Client: The site on this Pseudomonas HPt domain-containing protein sets a hydrophobic patch beside arginines and glutamates, so one antibody surface has to suit both oily and charged side chains.

The target is: MIDRMTHIIDELQALTGGDITLTRRLLEEVLRNCALDCENLLAIAPDDHPGMLDIAHRINGAARIVQARAVYEACQVLEASDPHDDLRPGRDALHLALVQLQTDLQRTLAKLDE

The starting Fv is: VH: QVQLQESGPGLVKPSETLSLTCTVSGFSLSSYSLHWVRQAPGKGLEWLGVILPYGFTYYNTPFTSRLTISVDTSKNQFSLKLSSVTAADTAVYYCAREKFWYSDHWGQGTLVTVSS VL: EIVLTQSPDFQSVTPKEKVTITCRASQSVNKNLHWYQQKPDQSPKLLIKHASTLQSGIPSRFSGSGSGTDFTLTINSLEAEDAATYYCQQSYNFPVTFGQGTKLEIK

Folding the sequences together gives this model.
Amino acid sequence: MIDRMTHIIDELQALTGGDITLTRRLLEEVLRNCALDCENLLAIAPDDHPGMLDIAHRINGAARIVQARAVYEACQVLEASDPHDDLRPGRDALHLALVQLQTDLQRTLAKLDE
Amino acid sequence: QVQLQESGPGLVKPSETLSLTCTVSGFSLSSYSLHWVRQAPGKGLEWLGVILPYGFTYYNTPFTSRLTISVDTSKNQFSLKLSSVTAADTAVYYCAREKFWYSDHWGQGTLVTVSS
Amino acid sequence: EIVLTQSPDFQSVTPKEKVTITCRASQSVNKNLHWYQQKPDQSPKLLIKHASTLQSGIPSRFSGSGSGTDFTLTINSLEAEDAATYYCQQSYNFPVTFGQGTKLEIK
């Protein structure tokens, strides 16, 4: 648990060159976009496989900034699914990974304030 | 249909800035990560850097002081600038689209020669 | 930085034979290991994604296996058109890295 928040800070600081103010701004932007992508994921039609993959790719892009591998794994499952199958299990798995990521990002932001 | 096409000058003088453009079609630039990769003649693939969604960039360590990657979504383009070039920067330059942490589409590549 | 080491660097092969190329990562990349084919004067083409998933449009004679640090690309019955250089690639961590390449030629 502690290692995930430290890992997120380390990844963001690699992008910002150690600038704490810029690291906070980057973290806030990733969190904001992650929350929006989570809402969009729940709004997509369960039989819209191409649309769901597009949203999943955006989610994976944001998660890439902090190397959120659980999100990568959920996206992998969704990509491997048969487009004619029920996509809800894959969508729900990705949603769960995103909720955990949002929690981790929120905790990381609080840790930066210490 | 996803397409990527690199363009730019084929010859650049030493110490100048190499400037390349990748023009894309068939997908939304705002949703995908876009990579630059180069290949010196007879050599392997060398990753230069990426522009992620939301405009964030990551550059390979040898290039952090010389490389800029940017995107212009209104023109369906993303760009590479590599400053202070030498003969060691002679290579074929590729742009590639990332999907789920792999590159599923590549441009044709453009040869850039650094010579006086 | 995660170093990918391919083996062999070069192999001359007879059509119809089975070919095996390996990629070893200096640390675990889980299944975030991908294979590309590059024919002379062409751009790389994705063959295998996520260690073992065949990309759409790629012949079934190609397969991939492995997880963690040890990965294998297999061509089950080599065709003449498979003469190319093959690269493994990871993007588990930045920077993205490629193996040094394996060149296959037809005898």
């Amino acid at each position: 648990m502690i290692d995930r928040m430290t890992h997120i800070i380390d990844e963001l600081q690699a992008l910002t060159g150690g600038d704490i103010t810029l690291t906070r701004r980057l973290l806030e932007e990733v969190l904001r976009n992650c929350a929006l992508d989570c809402e969009n994921l729940l709004a997509i039609a369960p039989d819209d496989h191409p649309g769901m993959l597009d949203i999943a790719h955006r989610i994976n892009g944001a998660a890439r900034i902090v190397q959120a591998r659980a999100v990568y794994e959920a996206c992998q499952v969704l990509e491997a699914s048969d487009p004619h199958d029920d996509l809800r299990p894959g969508r729900d798995a990705l949603h769960l990974a995103l909720v955990q990521l949002q929690t981790d990002l929120q905790r990381t932001l609080a840790k930066l304030d210490e | 249909q996803v397409q990527l096409q690199e363009s730019g000058p084929g010859l650049v003088k030493p110490s100048e800035t190499l400037s390349l453009t990748c023009t894309v079609s068939g997908f939304s630039l705002s949703s995908y990560s876009l990579h630059w990769v180069r290949q010196a003649p007879g050599k392997g693939l060398e990753w230069l850097g990426v522009i992620l969604p939301y405009g964030f960039t990551y550059y390979n360590t040898p290039f952090t002081s010389r490389l800029t990657i940017s995107v212009d979504t209104s023109k369906n383009q993303f760009s590479l600038k590599l400053s202070s070039v030498t003969a060691a920067d002679t290579a074929v330059y590729y742009c590639a689209r990332e999907k789920f942490w792999y590159s599923d589409h590549w441009g044709q590549g453009t040869l850039v020669t650094v010579s006086s | 930085e995660i170093v990918l080491t391919q083996s062999p660097d070069f192999q001359s092969v007879t059509p119809k034979e089975k070919v095996t190329i390996t990629c070893r990562a200096s640390q675990s990349v889980n299944k975030n290991l991908h294979w590309y084919q590059q024919k002379p004067d062409q751009s790389p083409k994705l063959l295998i994604k996520h260690a073992s998933t065949l990309q759409s449009g790629i012949p079934s004679r190609f397969s991939g296996s492995g997880s963690g640090t040890d990965f294998t690309l297999t061509i089950n019955s080599l065709e003449a058109e498979d003469a190319a250089t093959y690269y493994c690639q990871q993007s588990y961590n930045f920077p993205v890295t490629f193996g040094q390449g394996t060149k296959l030629e037809i005898k």

How do they meet?

Consultant: All the structures and binding effects discussed here are computed, not measured. HC and LC mark the binder's heavy and light chains, each numbered sequentially.

HC CDR2 covers target Leu15, Leu26, Gly61 and Ile65. HC CDR3 lies against the helices bearing target His57, Arg64, Tyr72 and Glu79, while the LC reaches a largely polar stretch from target Arg64 to Glu79. This design is our first template, the running best against which a variant is judged.

Client: What does HC W101D do?

Consultant: Predicted binding is about the same, so the template stays. HC Trp101 hydrogen-bonds to target Asn60 and rests against Arg64, Arg69 and Tyr72. Aspartate keeps touching target Arg64 and hydrogen-bonds to Tyr72. Its negative charge near arginine may offset the lost ring, though contacts also shift elsewhere.

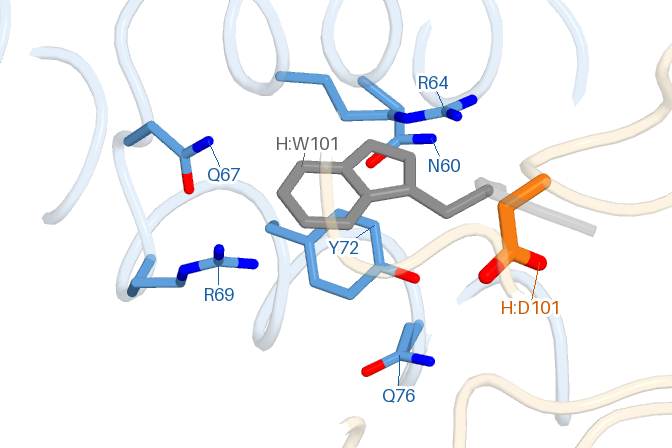
HC W101D, with the old side chain gray, the new one orange, and target residues including Asn60, Arg64 and Tyr72 blue. Throughout, dashed lines are the polar contacts of just the one model drawn; the text counts only contacts that most of the models share.

Client: And HC P53N + HC F100Y + LC H50Q?

Consultant: The predicted loss is large. In the template, HC Pro53 touches target Gly61, HC Phe100 nestles among target Ala56, His57, Asn60, Cys75 and Glu79, and LC His50 hydrogen-bonds to the target. The variant has no reliable pose, and no single substitution can be blamed.

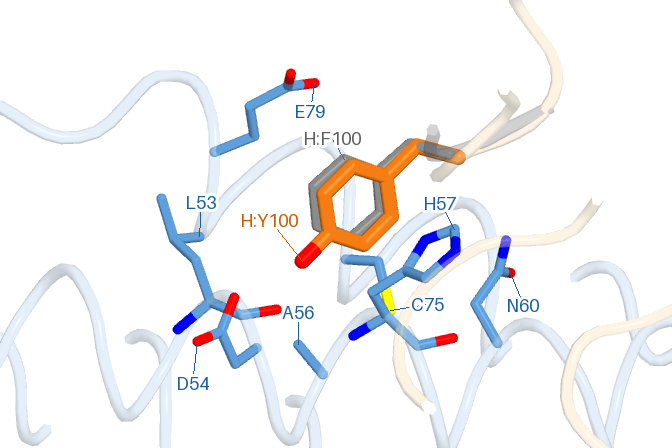
HC F100Y, overlaid on the template's pose, near target Ala56, His57 and Cys75.

Client: What about HC W101I + LC S91G + LC N93D?

Consultant: It scores far below the template. Isoleucine cannot make HC Trp101's hydrogen bond to target Asn60. LC Ser91 only grazes target Arg64, while LC Asn93 hydrogen-bonds to target Arg69. Aspartate might seem to suit that arginine, but the new contacts are too uncertain to interpret.

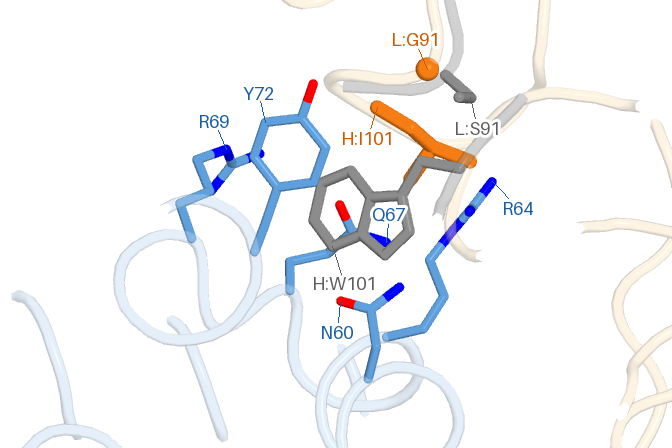
HC W101I + LC S91G, overlaid on the template's pose, near target Asn60, Arg64 and Arg69.

Client: How does HC L52F + LC N30L + LC K49G fare?

Consultant: Predicted binding is much weaker, with no dependable pose. The substitutions remove the groups behind LC Asn30's hydrogen bond to target Glu73 and LC Lys49's salt bridge to target Glu79. Phenylalanine might also crowd the spot where HC Leu52 meets target Ile65.

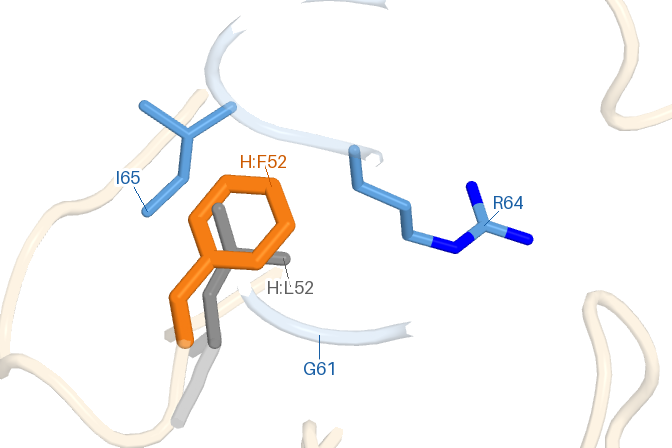
HC L52F beside target Gly61, Arg64 and Ile65.

Client: And HC Y32S + HC P53I + HC W101G?

Consultant: The predicted effect is neutral, and the template stands. HC Ser32 gives up most of the tyrosine's contact with target His57, and HC Gly101 merely brushes target Arg64. HC Ile53, however, reaches target Ala62 as well as Gly61. Gains and losses may cancel, or the two rings may matter less than their contacts suggest.

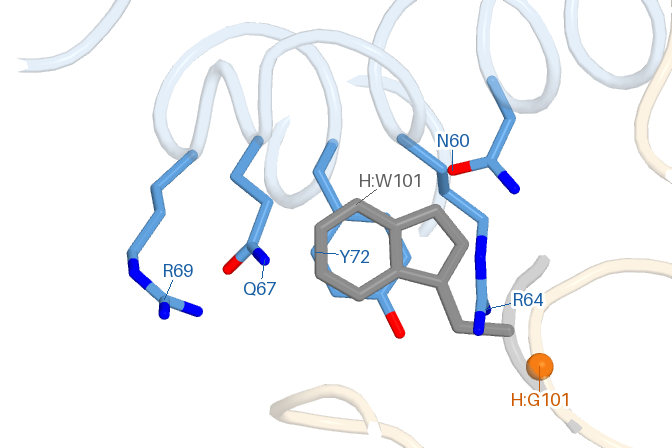
HC W101G beside target Asn60, Arg64 and Tyr72.

Client: What happens with LC H50K?

Consultant: The predicted effect is strongly negative. LC His50, in CDR2, hydrogen-bonds to target Tyr72, Gln76 and Glu79. The lysine variant cannot be placed with confidence. A flexible cation probably cannot reproduce the compact ring's bonding geometry, even with a glutamate nearby.

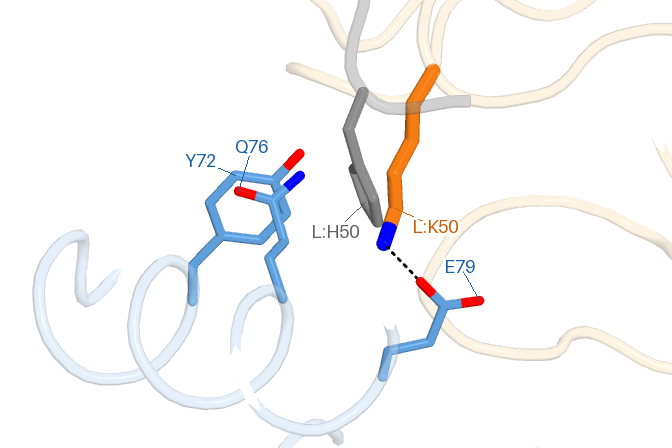
LC H50K beside target Tyr72, Gln76 and Glu79.

Client: And HC Y54N?

Consultant: This brings a large predicted loss. HC Tyr54 lies against target Asn33 and Ile65. No trustworthy pose emerges with asparagine, which is plausibly too small and polar to cover that partly hydrophobic surface.

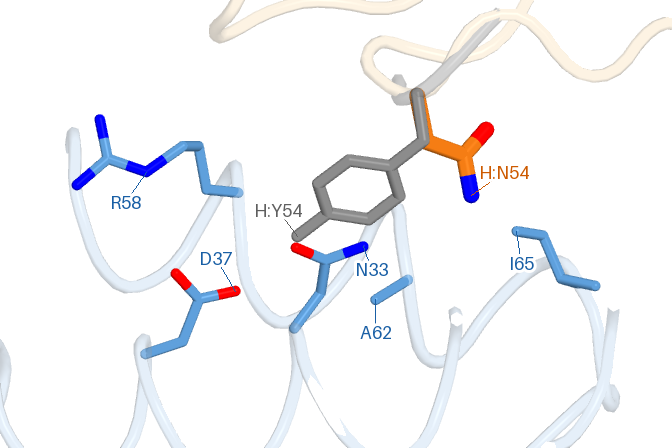
HC Y54N, overlaid on the template's pose, near target Asn33, Ala62 and Ile65.

Client: What of HC Y32D + HC Y54R + HC W101F?

Consultant: The variant scores far below the template. Charges replace the rings resting on target His57 and Ile65, and phenylalanine lacks tryptophan's hydrogen-bond donor for target Asn60. Any of these could contribute, since the new arrangement is unresolved.

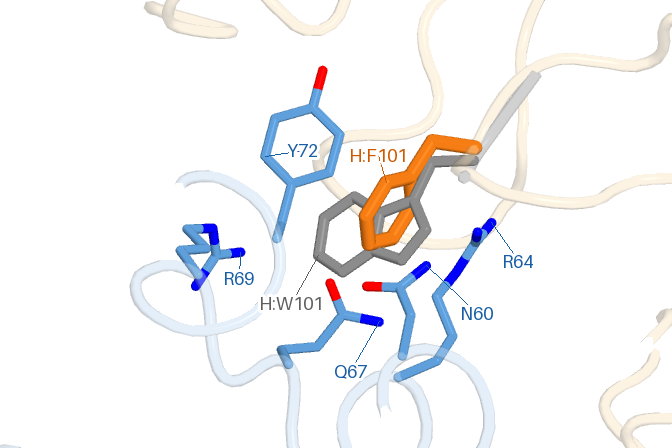
HC W101F, overlaid on the template's pose, near target Asn60, Arg64 and Tyr72.

Client: How about HC Y102M?

Consultant: Predicted binding is weaker. HC Tyr102, in CDR3, leans on target Glu79 and hydrogen-bonds to it, whereas methionine hardly reaches it. The carboxylate probably favors a hydroxyl donor held on a rigid ring.

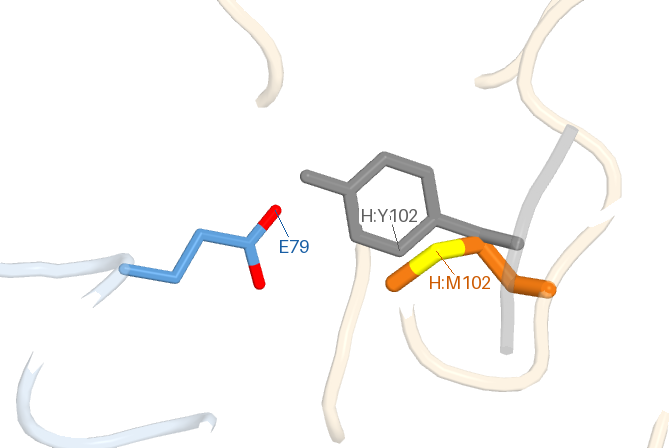
HC Y102M beside target Glu79.

Client: And HC Y32R + HC Y102I?

Consultant: The predicted effect is sharply negative, and the pose uncertain. Isoleucine, like methionine, has no side-chain donor for target Glu79. Replacing HC Tyr32's ring against target His57 with arginine may add to the cost.

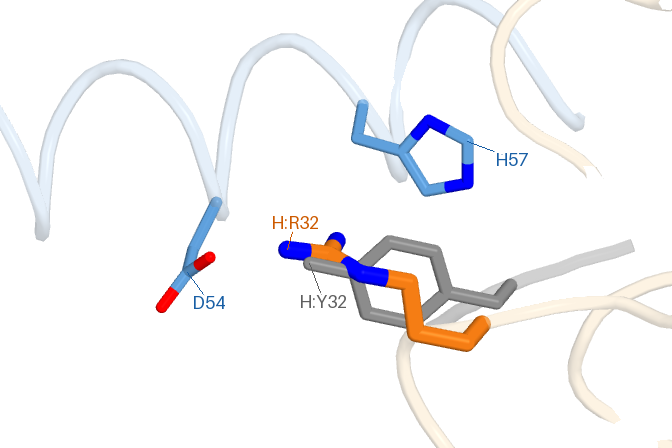
HC Y32R, overlaid on the template's pose, near target Asp54 and His57.

Client: What does HC Y54F + HC K99Y give?

Consultant: A predicted gain, and it becomes the template. HC Phe54 stays on target Ile65 and touches Glu29 in place of Asn33. HC Lys99 only skims target His57 and Glu79, while tyrosine settles against His57. HC Trp101 also gains a hydrogen bond to the backbone of target Asn60, though HC Leu52 loses contact with target Ile65. Better aromatic packing is a plausible cause, but the two substitutions cannot be separated.

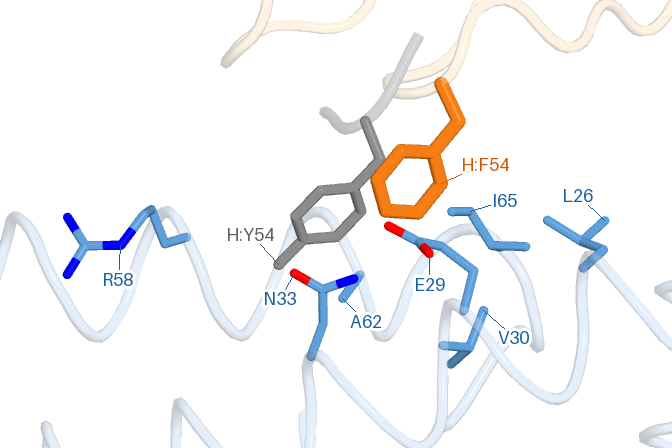
HC Y54F beside target Glu29, Asn33 and Ile65.

Client: Then HC Y32H + HC Y99Q?

Consultant: Predicted binding is far weaker than the new template's. HC Tyr32 and Tyr99 both contact target His57, and smaller polar replacements may leave it poorly covered, although there is no firm pose to confirm this.

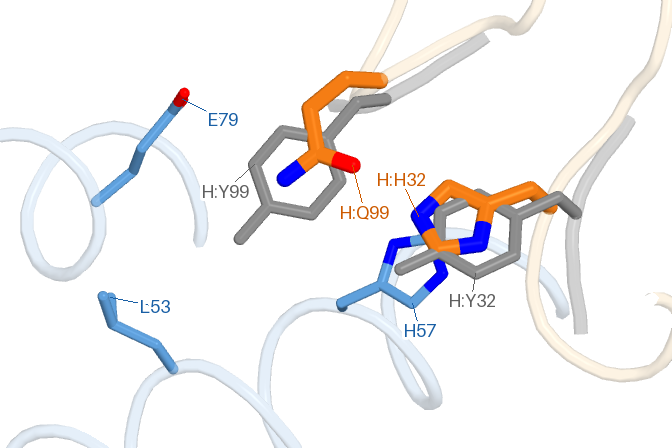
HC Y32H + HC Y99Q, overlaid on the template's pose, near target Leu53, His57 and Glu79.

Client: And LC N30Y + LC N93Q?

Consultant: It scores about level with the template and is not carried forward. LC Asn30's hydrogen bond to target Glu73 gives way to one from tyrosine to target Arg69. Meanwhile LC Gln93 and the backbone of LC Tyr92 no longer bond to that arginine, so this looks like an even trade.

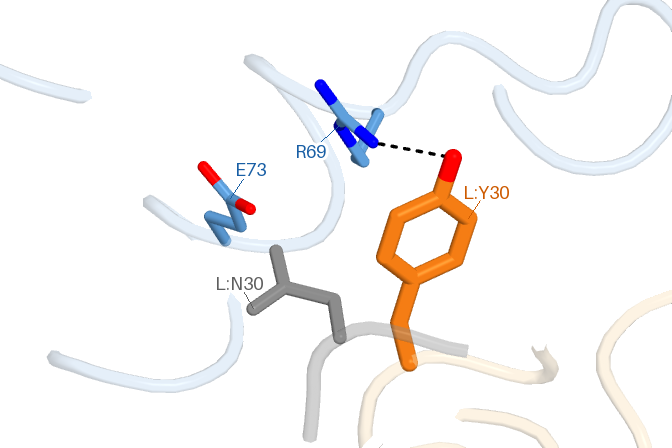
LC N30Y beside target Arg69 and Glu73.

Client: What about HC L29I + LC K49H + LC Y92L?

Consultant: The predicted effect is positive, and all three pass into the template. LC Leu92, in CDR3, keeps the tyrosine's packing against target Arg69 and adds target Tyr72, perhaps fitting better there. In the framework, LC His49 gives up the salt bridge to target Glu79. HC position 29 has no lasting target contact before or after. Several other LC contacts disappear, so the contacts explain the gain only partly, and no substitution earns sole credit.

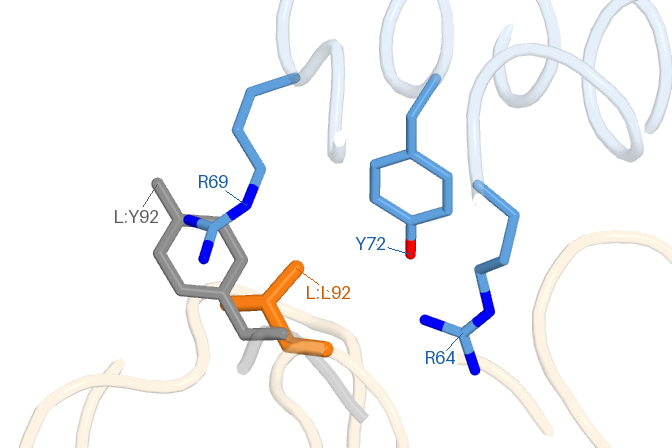
LC Y92L beside target Arg64, Arg69 and Tyr72.

Client: And HC P53I by itself?

Consultant: Predicted binding is stronger, making this the template. Proline touches target Gly61, whereas isoleucine spans Gly61, Ala62 and Ile65. Those small glycine and alanine residues likely leave room on the helix for a branched hydrophobic side chain. Its earlier companions may have masked this benefit, though the template also differs.

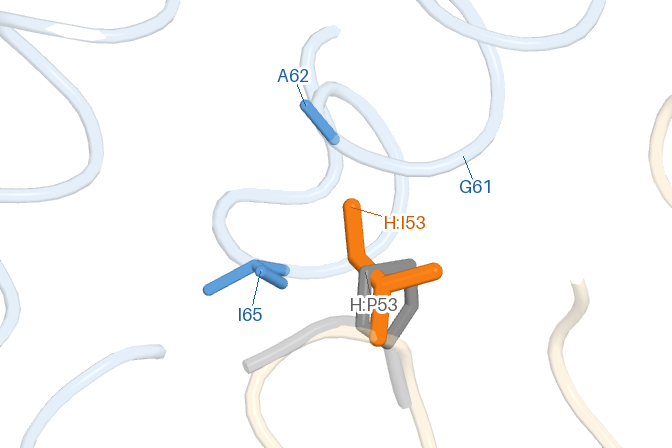
HC P53I beside target Gly61, Ala62 and Ile65.

Client: How does HC F54R + LC L92G compare?

Consultant: It scores far below the template, without a credible pose. HC Phe54 lies against target Glu29, Val30, Asn33 and Ile65, where a partly buried charge could be costly. Glycine also removes the LC Leu92 side chain that meets target Arg69 and Tyr72.

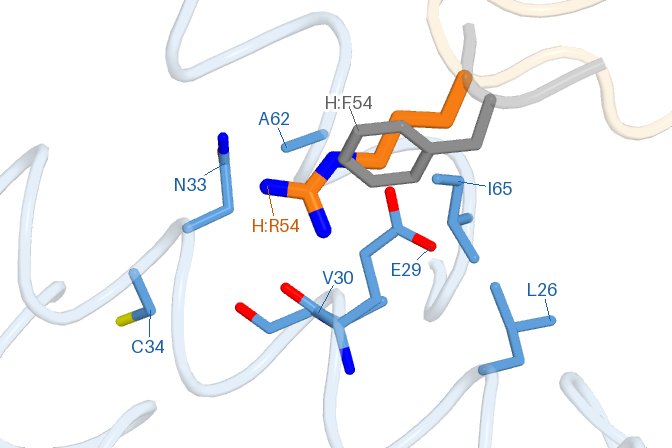
HC F54R, overlaid on the template's pose, near target Glu29, Val30 and Ile65.

Client: And HC F54K + LC N30H?

Consultant: There is a large predicted loss, and the binder's placement is unclear. LC Asn30 scarcely contacts target Arg69 and Glu73, so suspicion falls on losing the HC Phe54 ring against target Val30 and Ile65. Nearby target Glu29 apparently does not make up for that, although this pair does not isolate the lysine.

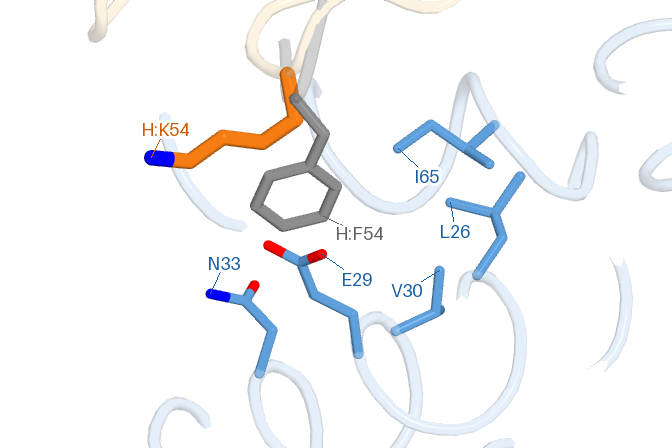
HC F54K, overlaid on the template's pose, near target Glu29, Val30 and Ile65.

Client: Which design comes out best?

Consultant: The one carrying HC L29I + HC P53I + HC Y54F + HC K99Y + LC K49H + LC Y92L. Its predicted binding is far stronger than the starting design's, and its interface is modelled with confidence.

Its sequence is: VH: QVQLQESGPGLVKPSETLSLTCTVSGFSISSYSLHWVRQAPGKGLEWLGVILIFGFTYYNTPFTSRLTISVDTSKNQFSLKLSSVTAADTAVYYCAREYFWYSDHWGQGTLVTVSS VL: EIVLTQSPDFQSVTPKEKVTITCRASQSVNKNLHWYQQKPDQSPKLLIHHASTLQSGIPSRFSGSGSGTDFTLTINSLEAEDAATYYCQQSLNFPVTFGQGTKLEIK

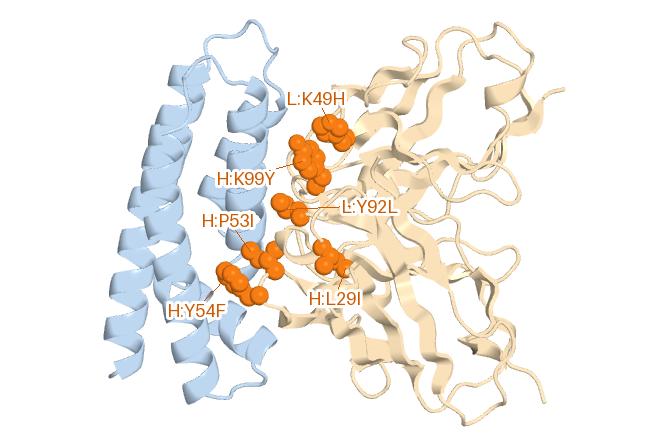
The whole final complex, with the target pale blue, the binder pale orange and side chains that differ from the start as orange spheres.

Client: So what does this target want from a binder?

Consultant: The predictions favor hydrophobic cover around target Ile65, with isoleucine at HC 53, the only gain traced to a single substitution, and an aromatic ring at HC 54. Along the target's Tyr72 to Glu79 stretch they favor rings that can hydrogen-bond, namely HC Tyr102 and LC His50. HC Tyr99 against target His57 and LC Leu92 against target Arg69 and Tyr72 have support only in combinations. The best design also keeps HC Phe100 in its niche and HC Glu98 paired with target Arg64, though neither is tested alone.

The predictions argue against small polar or positively charged residues at HC 54, lysine at LC 50, and aliphatic replacements at HC 102. Prominent contacts are not always essential: HC Trp101 can become aspartate with little predicted change, and the best design does without the LC Lys49 salt bridge.